Reading a nanobody interface on a Wolbachia ankyrin repeat protein

How does a nanobody hold a mostly helical surface on which greasy side chains lie next to charged ones? Burying nonpolar groups is favorable, but taking water away from a charged or polar group is costly unless it finds a new partner. This is the problem posed by our target, an ankyrin repeat domain-containing protein from Wolbachia. All structures and outcomes here come from calculation, and none from a binding experiment.

Target sequence: MTLDDFLKMLEEINDTSGLSKNNIVERIKIKLERIDLRRWEDSGFNINHIFTTHSDLDPVETTLLHFTAKSGYENIVITLIEYGAYVDAWDSDGCTPLHFAA

Starting nanobody, 117 residues: QVQLAESGGGLVQPGGSLRLSCSASGGIDNFILVGWYRQAPGKQRELVASITLRPPPSTNYADSVKGRFTISRDNVEKRVYLEMNNLKPEDTAVYYCNAYESRGFYWGQGTQVTVSS

The predicted pose of the binder on its target:
């Protein structure tokens, strides 16, 4: 899945009414491509799962929280935090360790 | 650059109360979500409570603190509070204020809460 397609999917979810910690996992499941859904399922649908996306030659790999916070998808960010997503991998500048490993 | 400051920590007996305060150098009006986190020695930092700063406000609590802790915002003083009642030894931790604005997260330096007889 490309980075642009992944972020567009997240934007659509962010703009959907009624988003809550009780439905966010299911709302993401129904929009994921089969391979990404399978990998997430293998993790037990872990909210801190590292998703892999591609832009040009370089992969972008990080969590839902980091993808959405960096993109400004406020409703998802709030919901993920209420769900219990880890914030500790996020520094004050919004960069993650995986961002620099690529 | 936003700087968060926590205050109100200290040593208290079991069953006691403390009120933590969080402020920001540029005020809190631009924040989307403010949360209190805590970290006990050897453990990961965990969410205790959070409040959205956009109307209508919404609060969220960890199960371990429901009914004992209250998060609130003061629009006059531009602060976010964590009122902690009926404190237990297992509440002993460094407590951190965290703020989300549109592009990232900001942390305070933390305030120690120690619950001991």
């Amino acid at each position: 899945m490309t980075l642009d397609d992944f972020l567009k999917m997240l934007e659509e979810i962010n703009d959907t009414s009624g988003l809550s910690k009780n439905n966010i996992v299911e709302r993401i499941k129904i929009k994921l491509e089969r391979i990404d859904l399978r990998r997430w399922e293998d993790s037990g649908f872990n909210i801190n799962h590292i998703f892999t996306t591609h832009s040009d030659l370089d992969p972008v790999e990080t969590t839902l929280l980091h993808f959405t916070a960096k993109s400004g998808y406020e409703n998802i960010v709030i919901t993920l935090i209420e769900y219990g997503a880890y914030v500790d991998a996020w520094d004050s500048d919004g960069c993650t360790p995986l961002h620099f490993a690529a | 650059q936003v700087q968060l400051a926590e205050s109100g920590g200290g040593l208290v007996q079991p069953g006691g109360s403390l009120r933590l305060s969080c402020s920001a150098s540029g005020g809190i009006d631009n924040f989307i979500l403010v949360g209190w986190y805590r970290q006990a020695p050897g453990k990961q930092r965990e969410l205790v409570a959070s409040i959205t700063l956009r109307p209508p406000p919404s609060t969220n609590y960890a199960d371990s603190v429901k009914g004992r802790f209250t998060i609130s915002r003061d629009n006059v003083e531009k602060r976010v509070y964590l009122e902690m009642n009926n404190l237990k030894p297992e509440d002993t931790a460094v407590y951190y204020c965290n703020a989300y604005e549109s592009r990232g997260f900001y942390w305070g330096q933390g305030t120690q809460v120690t619950v001991s007889s």

Numbering runs sequentially along each chain, without an antibody scheme. The target offers nonpolar L65, A69, V77, I78 and I81 on its helices, with V87 and W90 in a loop and charged K70, E74 and E82 nearby. In the starting model, the binder's I32 and L33 in CDR1 meet I78, while Y100 and F105 in CDR3 lie against A69 and V77. Framework residues also take part, including Q44, L47 and N60. Each variant makes one change to the running best, which is initially the starting design.

1. R103→K, in the binder's CDR3, leaves predicted binding about the same. Arginine only grazes the target's A69 and W90, whereas lysine settles against K70 and S71, and binder Y100 gains a hydrogen bond to the A69 backbone. Both side chains are long and positive, which may make them interchangeable here. The new contacts bring no clear benefit, and the running best stands.

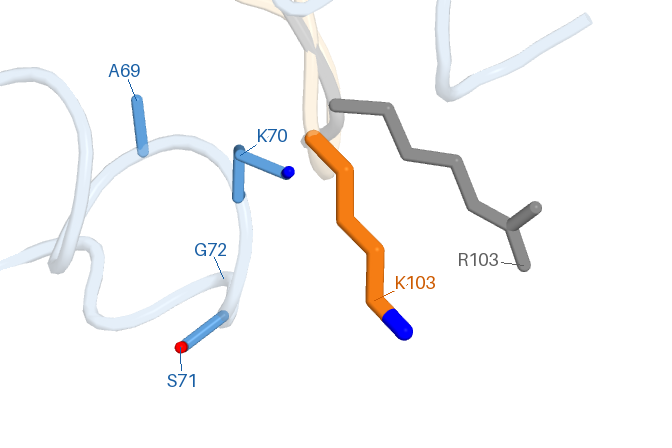
R103→K near target A69, K70, S71 and G72, with the old side chain in gray, the new one in orange and target residues in blue. The close-ups each come from a single predicted structure, whose polar contacts are dashed; only those that persist from model to model count as bonds in the text.

2. With F105→Y in CDR3, the modelled interaction gets much weaker. Phenylalanine reaches the target's L65, A69, V77, I81, V87 and W90; tyrosine keeps A69, I81 and V87 but loses the rest. The only chemical difference is a hydroxyl, so this nonpolar patch probably cannot accommodate its extra length or polarity. F105 stays.

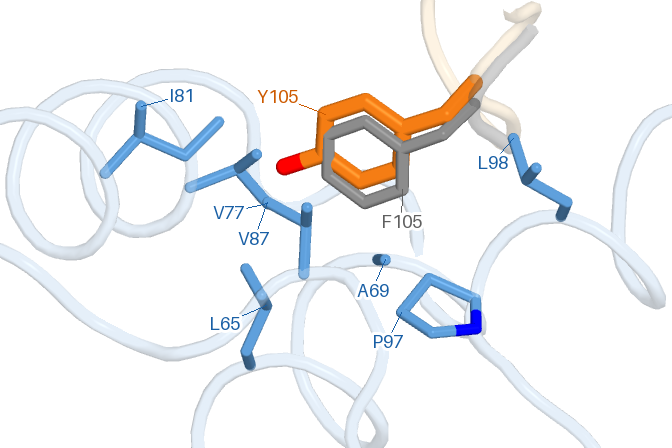
F105→Y among target L65, A69, V77, I81 and V87.

3. L33→F, in CDR1, is predicted to bind worse. The ring touches the target's I78 and I81 just as leucine does, but binder Q44 loses its hydrogen bond to target Y86. A bulkier, flatter side chain may seat the nanobody a little differently, with effects elsewhere in the interface. The change is dropped.

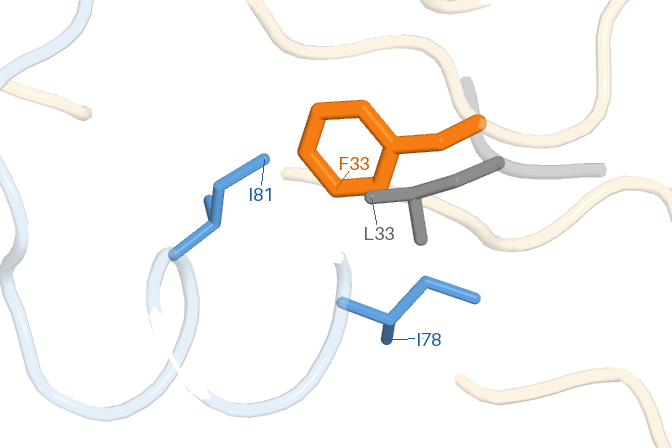
L33→F beside target I78 and I81.

4. L33→A also weakens the modelled interaction. Alanine makes no lasting contact where leucine meets the target's I78 and I81, and the binder shifts position. Its Q44 loses the hydrogen bond to Y86, and its L47 comes away from I81. A methyl group seems too short to support this part of the interface, so leucine remains.

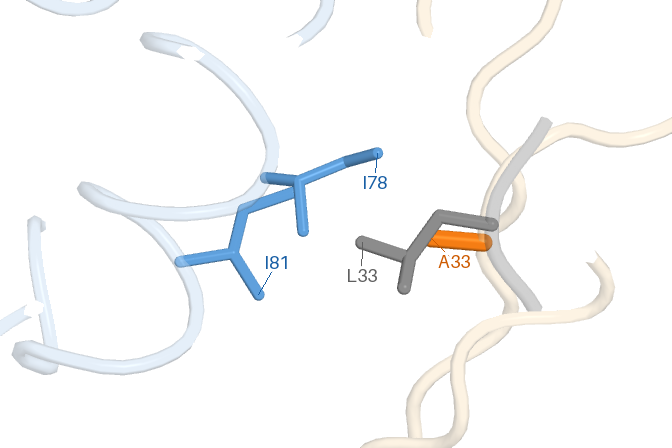
L33→A with target I78 and I81.

5. S102→Q, in CDR3, makes no real difference to predicted binding. Serine brushes the target's A69, G72 and E74, and glutamine brushes only A69 and G72. Binder Y100 gains the hydrogen bond to the A69 backbone, while binder N60 loses one to target K21. The position looks peripheral enough to take either polar side chain, and the running best keeps serine.

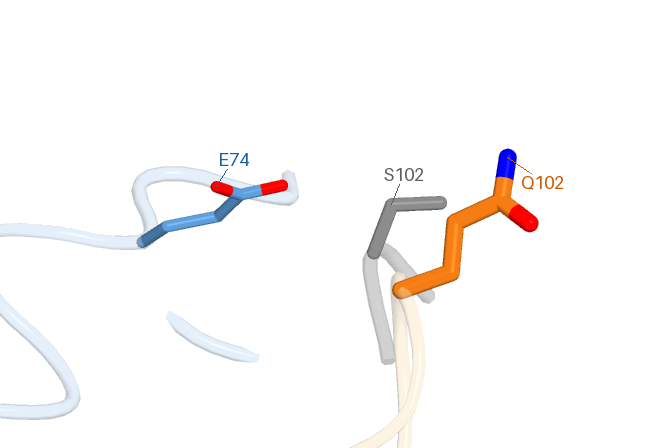
S102→Q near target E74.

6. Y100→E, in CDR3, is predicted to bind far worse. Tyrosine lies against the target's A69, E74 and V77, but with glutamate the model finds no reliable binding arrangement, so there are no new contacts to read. Plausibly, removing a broad ring and placing a negative charge near E74 are both costly. Y100 is retained.

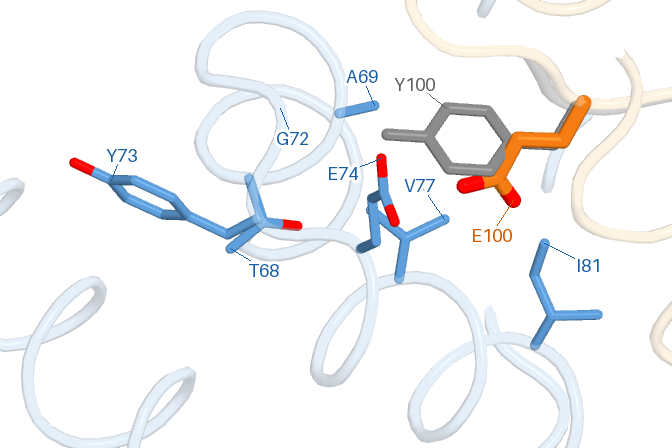
Y100→E laid onto the earlier design's pose, with target A69, E74, V77 and their neighbors.

7. I32→V, in CDR1, makes the modelled interaction stronger. Valine keeps isoleucine's contacts with the target's E74 and I78 while being one carbon smaller. In CDR3, Y100 gains the hydrogen bond to the A69 backbone and R103 comes against target K70. The smaller side chain may let the loops settle more closely, although that hydrogen bond also appears in variants 1 and 5 without a gain. This variant becomes the running best.

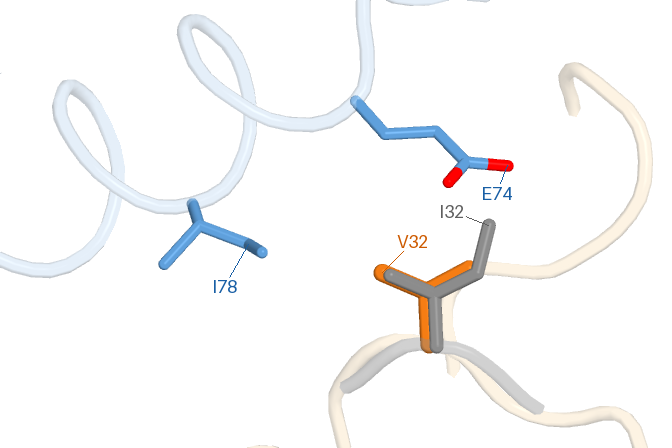
I32→V beside target E74 and I78.

8. After R54→L in CDR2, predicted binding is worse. In the running best, arginine forms a salt bridge with the target's E74, whereas leucine holds no steady contact with the target. It has neither the reach nor the charge to pair with a carboxylate, which likely accounts for the loss. R54 stays.

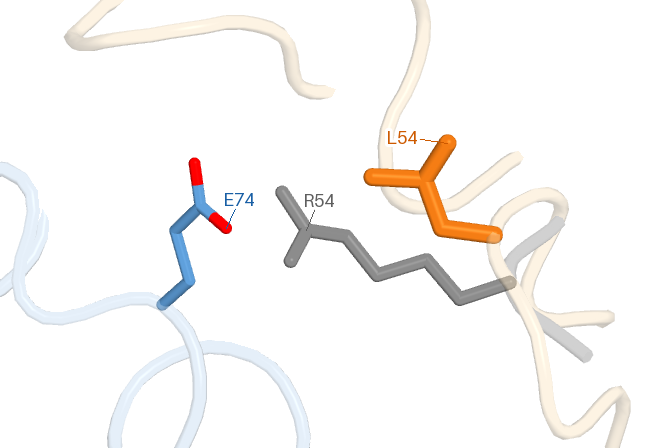
R54→L near target E74.

9. G104→R, in CDR3, is predicted to bind better. Neither glycine nor arginine touches the target consistently, so the contacts do not explain the gain. Glycine allows unusual backbone freedom, and replacing it might steady the loop just before F105, but that is conjecture. R104 joins V32 in the running best.

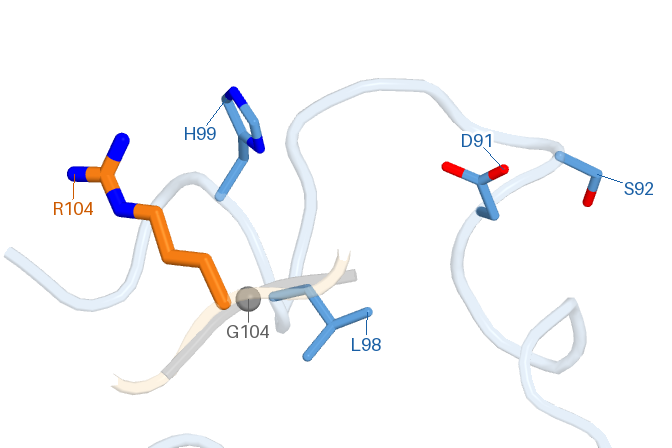
G104→R with target D91, S92, L98 and H99.

10. Y100→H makes the modelled interaction much weaker. Tyrosine now hydrogen-bonds to the target's A69 backbone and rests against A69 and V77, and histidine keeps only the V77 contact. Binder R103 gains a hydrogen bond to the K70 backbone but leaves G72. The smaller, more polar ring apparently cannot span the same surface, and the change is discarded.

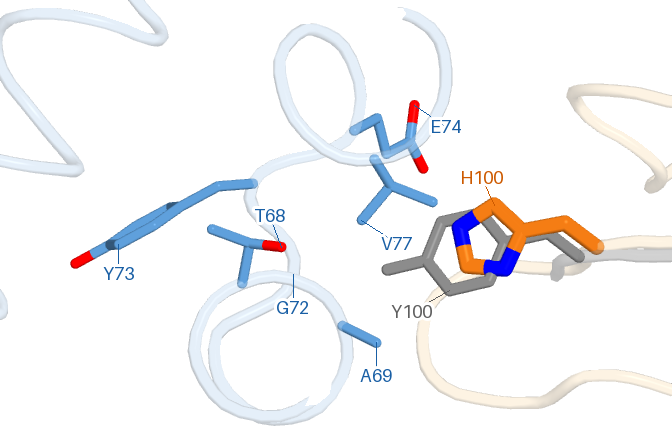
Y100→H with target A69, V77 and the surrounding residues.

11. For F105→L, the prediction is far worse binding. Of the target patch that phenylalanine covers, from L65 and A69 through V77, I81 and V87 to W90, leucine touches only W90. Being hydrophobic is evidently not enough. Together with the tyrosine variant, this suggests a close fit to a broad ring with no polar tip, and F105 is kept.

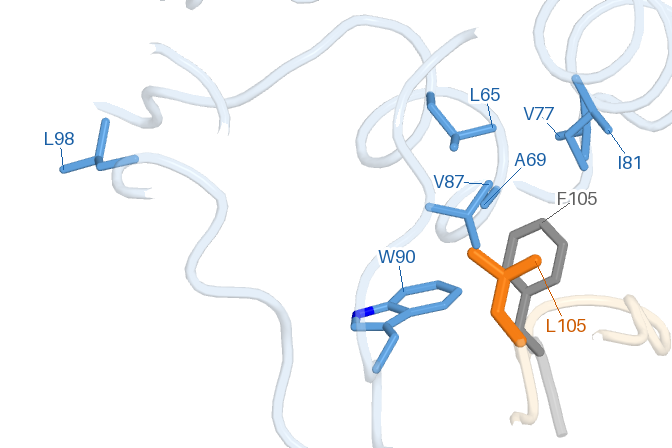
F105→L among target L65, A69, V77, I81, V87 and W90.

12. R103→K, now in the design carrying V32 and R104, again leaves the modelled interaction essentially level. Lysine matches arginine's contacts with the target's K70, S71 and G72, although binder F105 loses touch with W90. Arginine's guanidinium group therefore seems dispensable when another long, positive side chain takes its place. The running best is unchanged.

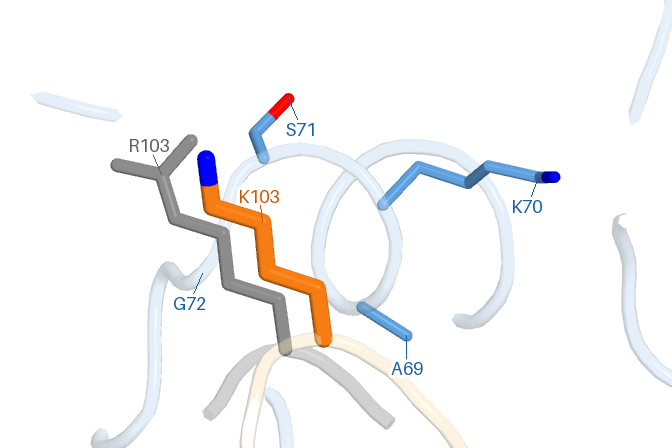
R103→K alongside target K70, S71 and G72.

13. R103→V is predicted to bind worse. Valine touches the target's A69 in place of K70, S71 and G72. The losses spread, as binder V32 leaves E74 and binder Y100 loses both its contact with A69 and its hydrogen bond there. A short, branched residue probably cannot lie along this edge as arginine and lysine do, though length and charge are not separated by this comparison. Arginine remains.

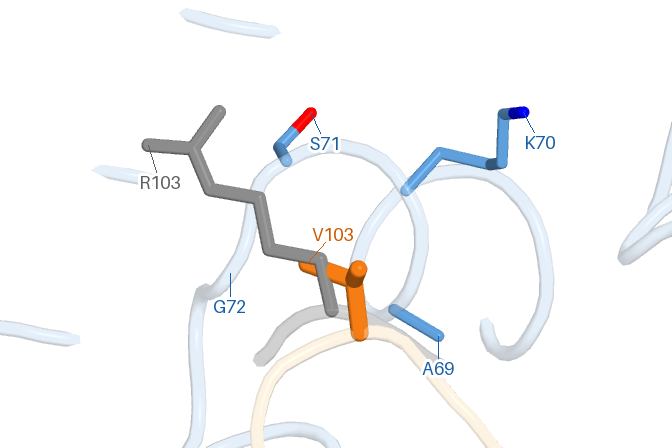
R103→V with target A69, K70, S71 and G72.

14. S58→T, in CDR2, has little effect on predicted binding. Both residues make only glancing contact with the target's E82. Threonine preserves the hydroxyl and adds a methyl group that seems to find nothing useful to do, so serine is carried on.

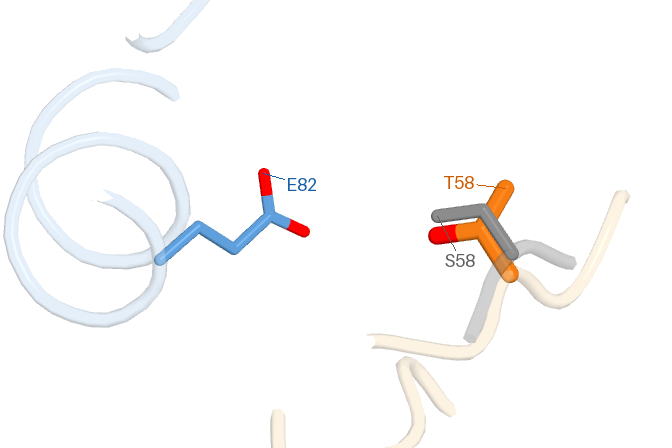
S58→T near target E82.

15. With Y100→I, the modelled interaction is far weaker. Tyrosine's hydrogen bond to the target's A69 backbone and its contacts with A69 and V77 give way to a contact with I81, and the binder moves on the target. Acidic, smaller aromatic and aliphatic replacements have now all fared much worse in the models. Tyrosine's combination of a long, flat ring and a terminal hydroxyl is the likely reason, and it stays.

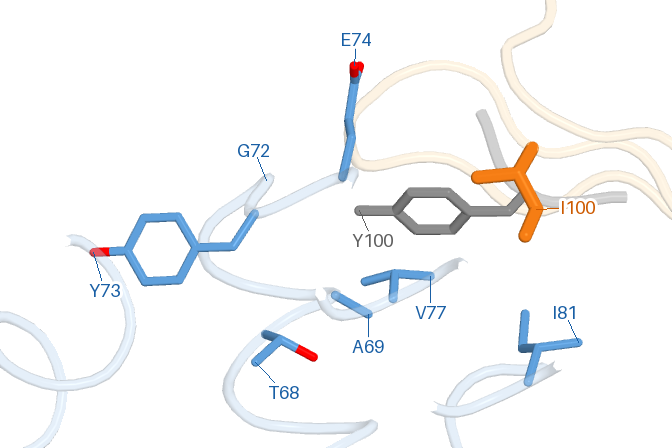
Y100→I with target A69, V77, I81 and nearby residues.

16. R104→Q is predicted to bind about as well as the running best. Glutamine touches the target's G94, where arginine has no stable partner. Since a neutral side chain does as well, the earlier gain at this position probably does not depend on positive charge, and may come from replacing glycine. R104 is retained.

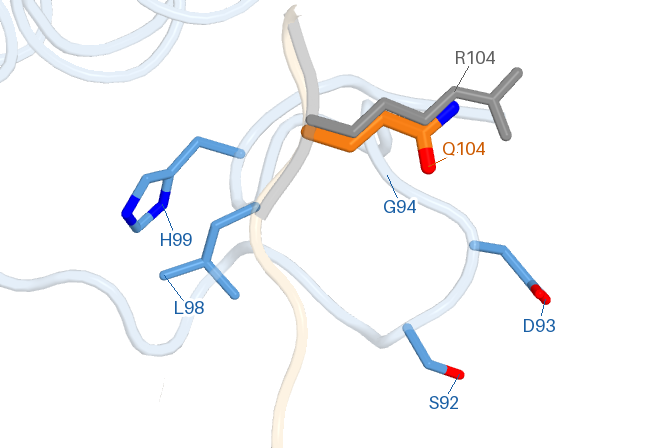
R104→Q near target S92, D93 and G94.

17. L33→Y gives a weaker modelled interaction. Leucine meets both I78 and I81 of the target, but tyrosine meets only I81, and binder L47 loses its own contact with that residue. With alanine and both aromatic replacements predicted to do worse, the position seems to suit a medium-sized aliphatic side chain. Leucine is kept.

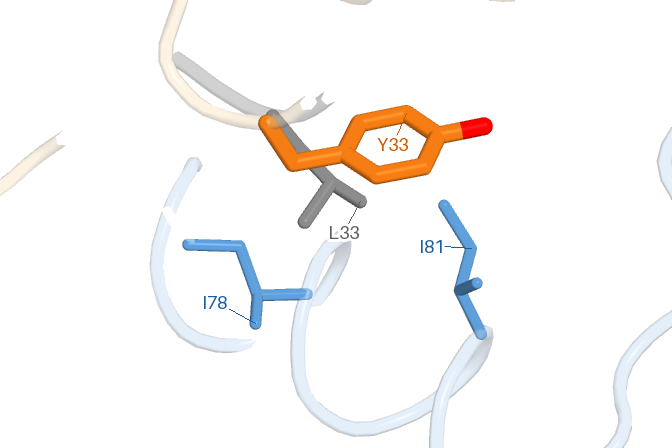
L33→Y beside target I78 and I81.

18. F31→I, in CDR1, strengthens the modelled interaction. Neither side chain has a persistent contact with the target, but binder S58 in CDR2 gains a hydrogen bond to target E82. The effect is presumably indirect, perhaps through how the loops sit, and the contacts do not show how it arises. I31 enters the running best.

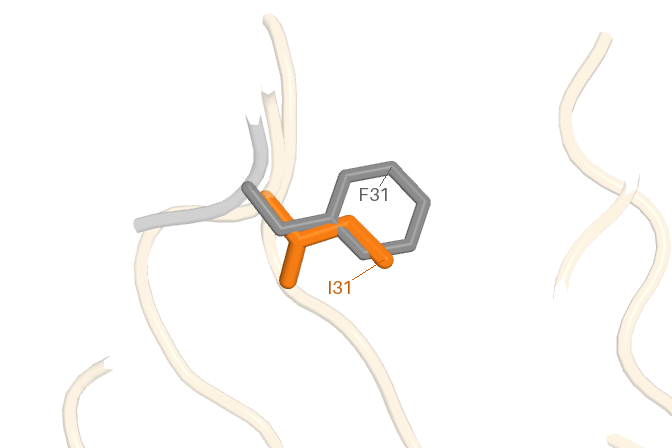
F31→I, with no target residue close enough to be drawn.

The best design overall carries F31→I, I32→V and G104→R. It is predicted to bind far better than the starting nanobody, and its interface is modelled with confidence.

Final sequence: QVQLAESGGGLVQPGGSLRLSCSASGGIDNIVLVGWYRQAPGKQRELVASITLRPPPSTNYADSVKGRFTISRDNVEKRVYLEMNNLKPEDTAVYYCNAYESRRFYWGQGTQVTVSS

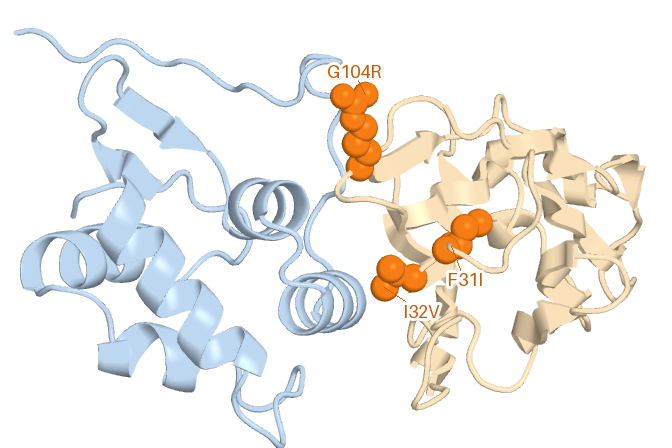
The whole final complex, with the target in pale blue, the binder in pale orange and the side chains that differ from the start as orange spheres.

What does this target want from a binder? The predictions favor a closely fitted nonpolar center. Binder F105 covers the target patch formed by L65, A69, V77, I81, V87 and W90, while Y100 lies against A69, E74 and V77 and hydrogen-bonds to the A69 backbone. Over the target's I78, the favored residues are aliphatic: a small valine at 32 and a leucine at 33, which also reaches I81. Framework Y37, L47 and W107 extend the contact over I81 and V87, though they are not varied here.

Around that center, the predictions favor polar partners. Binder R54 pairs with target E74 and hydrogen-bonds to N75, S58 bonds to E82, and the untested N60 bonds to K21. Position 103 suits a long, positive side chain, arginine or lysine, along target K70 to G72. Away from steady contact, isoleucine is favored over phenylalanine at 31, and arginine or glutamine over glycine at 104. The changes the models advise against are adding a hydroxyl or losing the ring at 105, replacing tyrosine at 100 with an acidic or smaller residue, making 33 tiny or aromatic, and putting short nonpolar side chains at 54 or 103.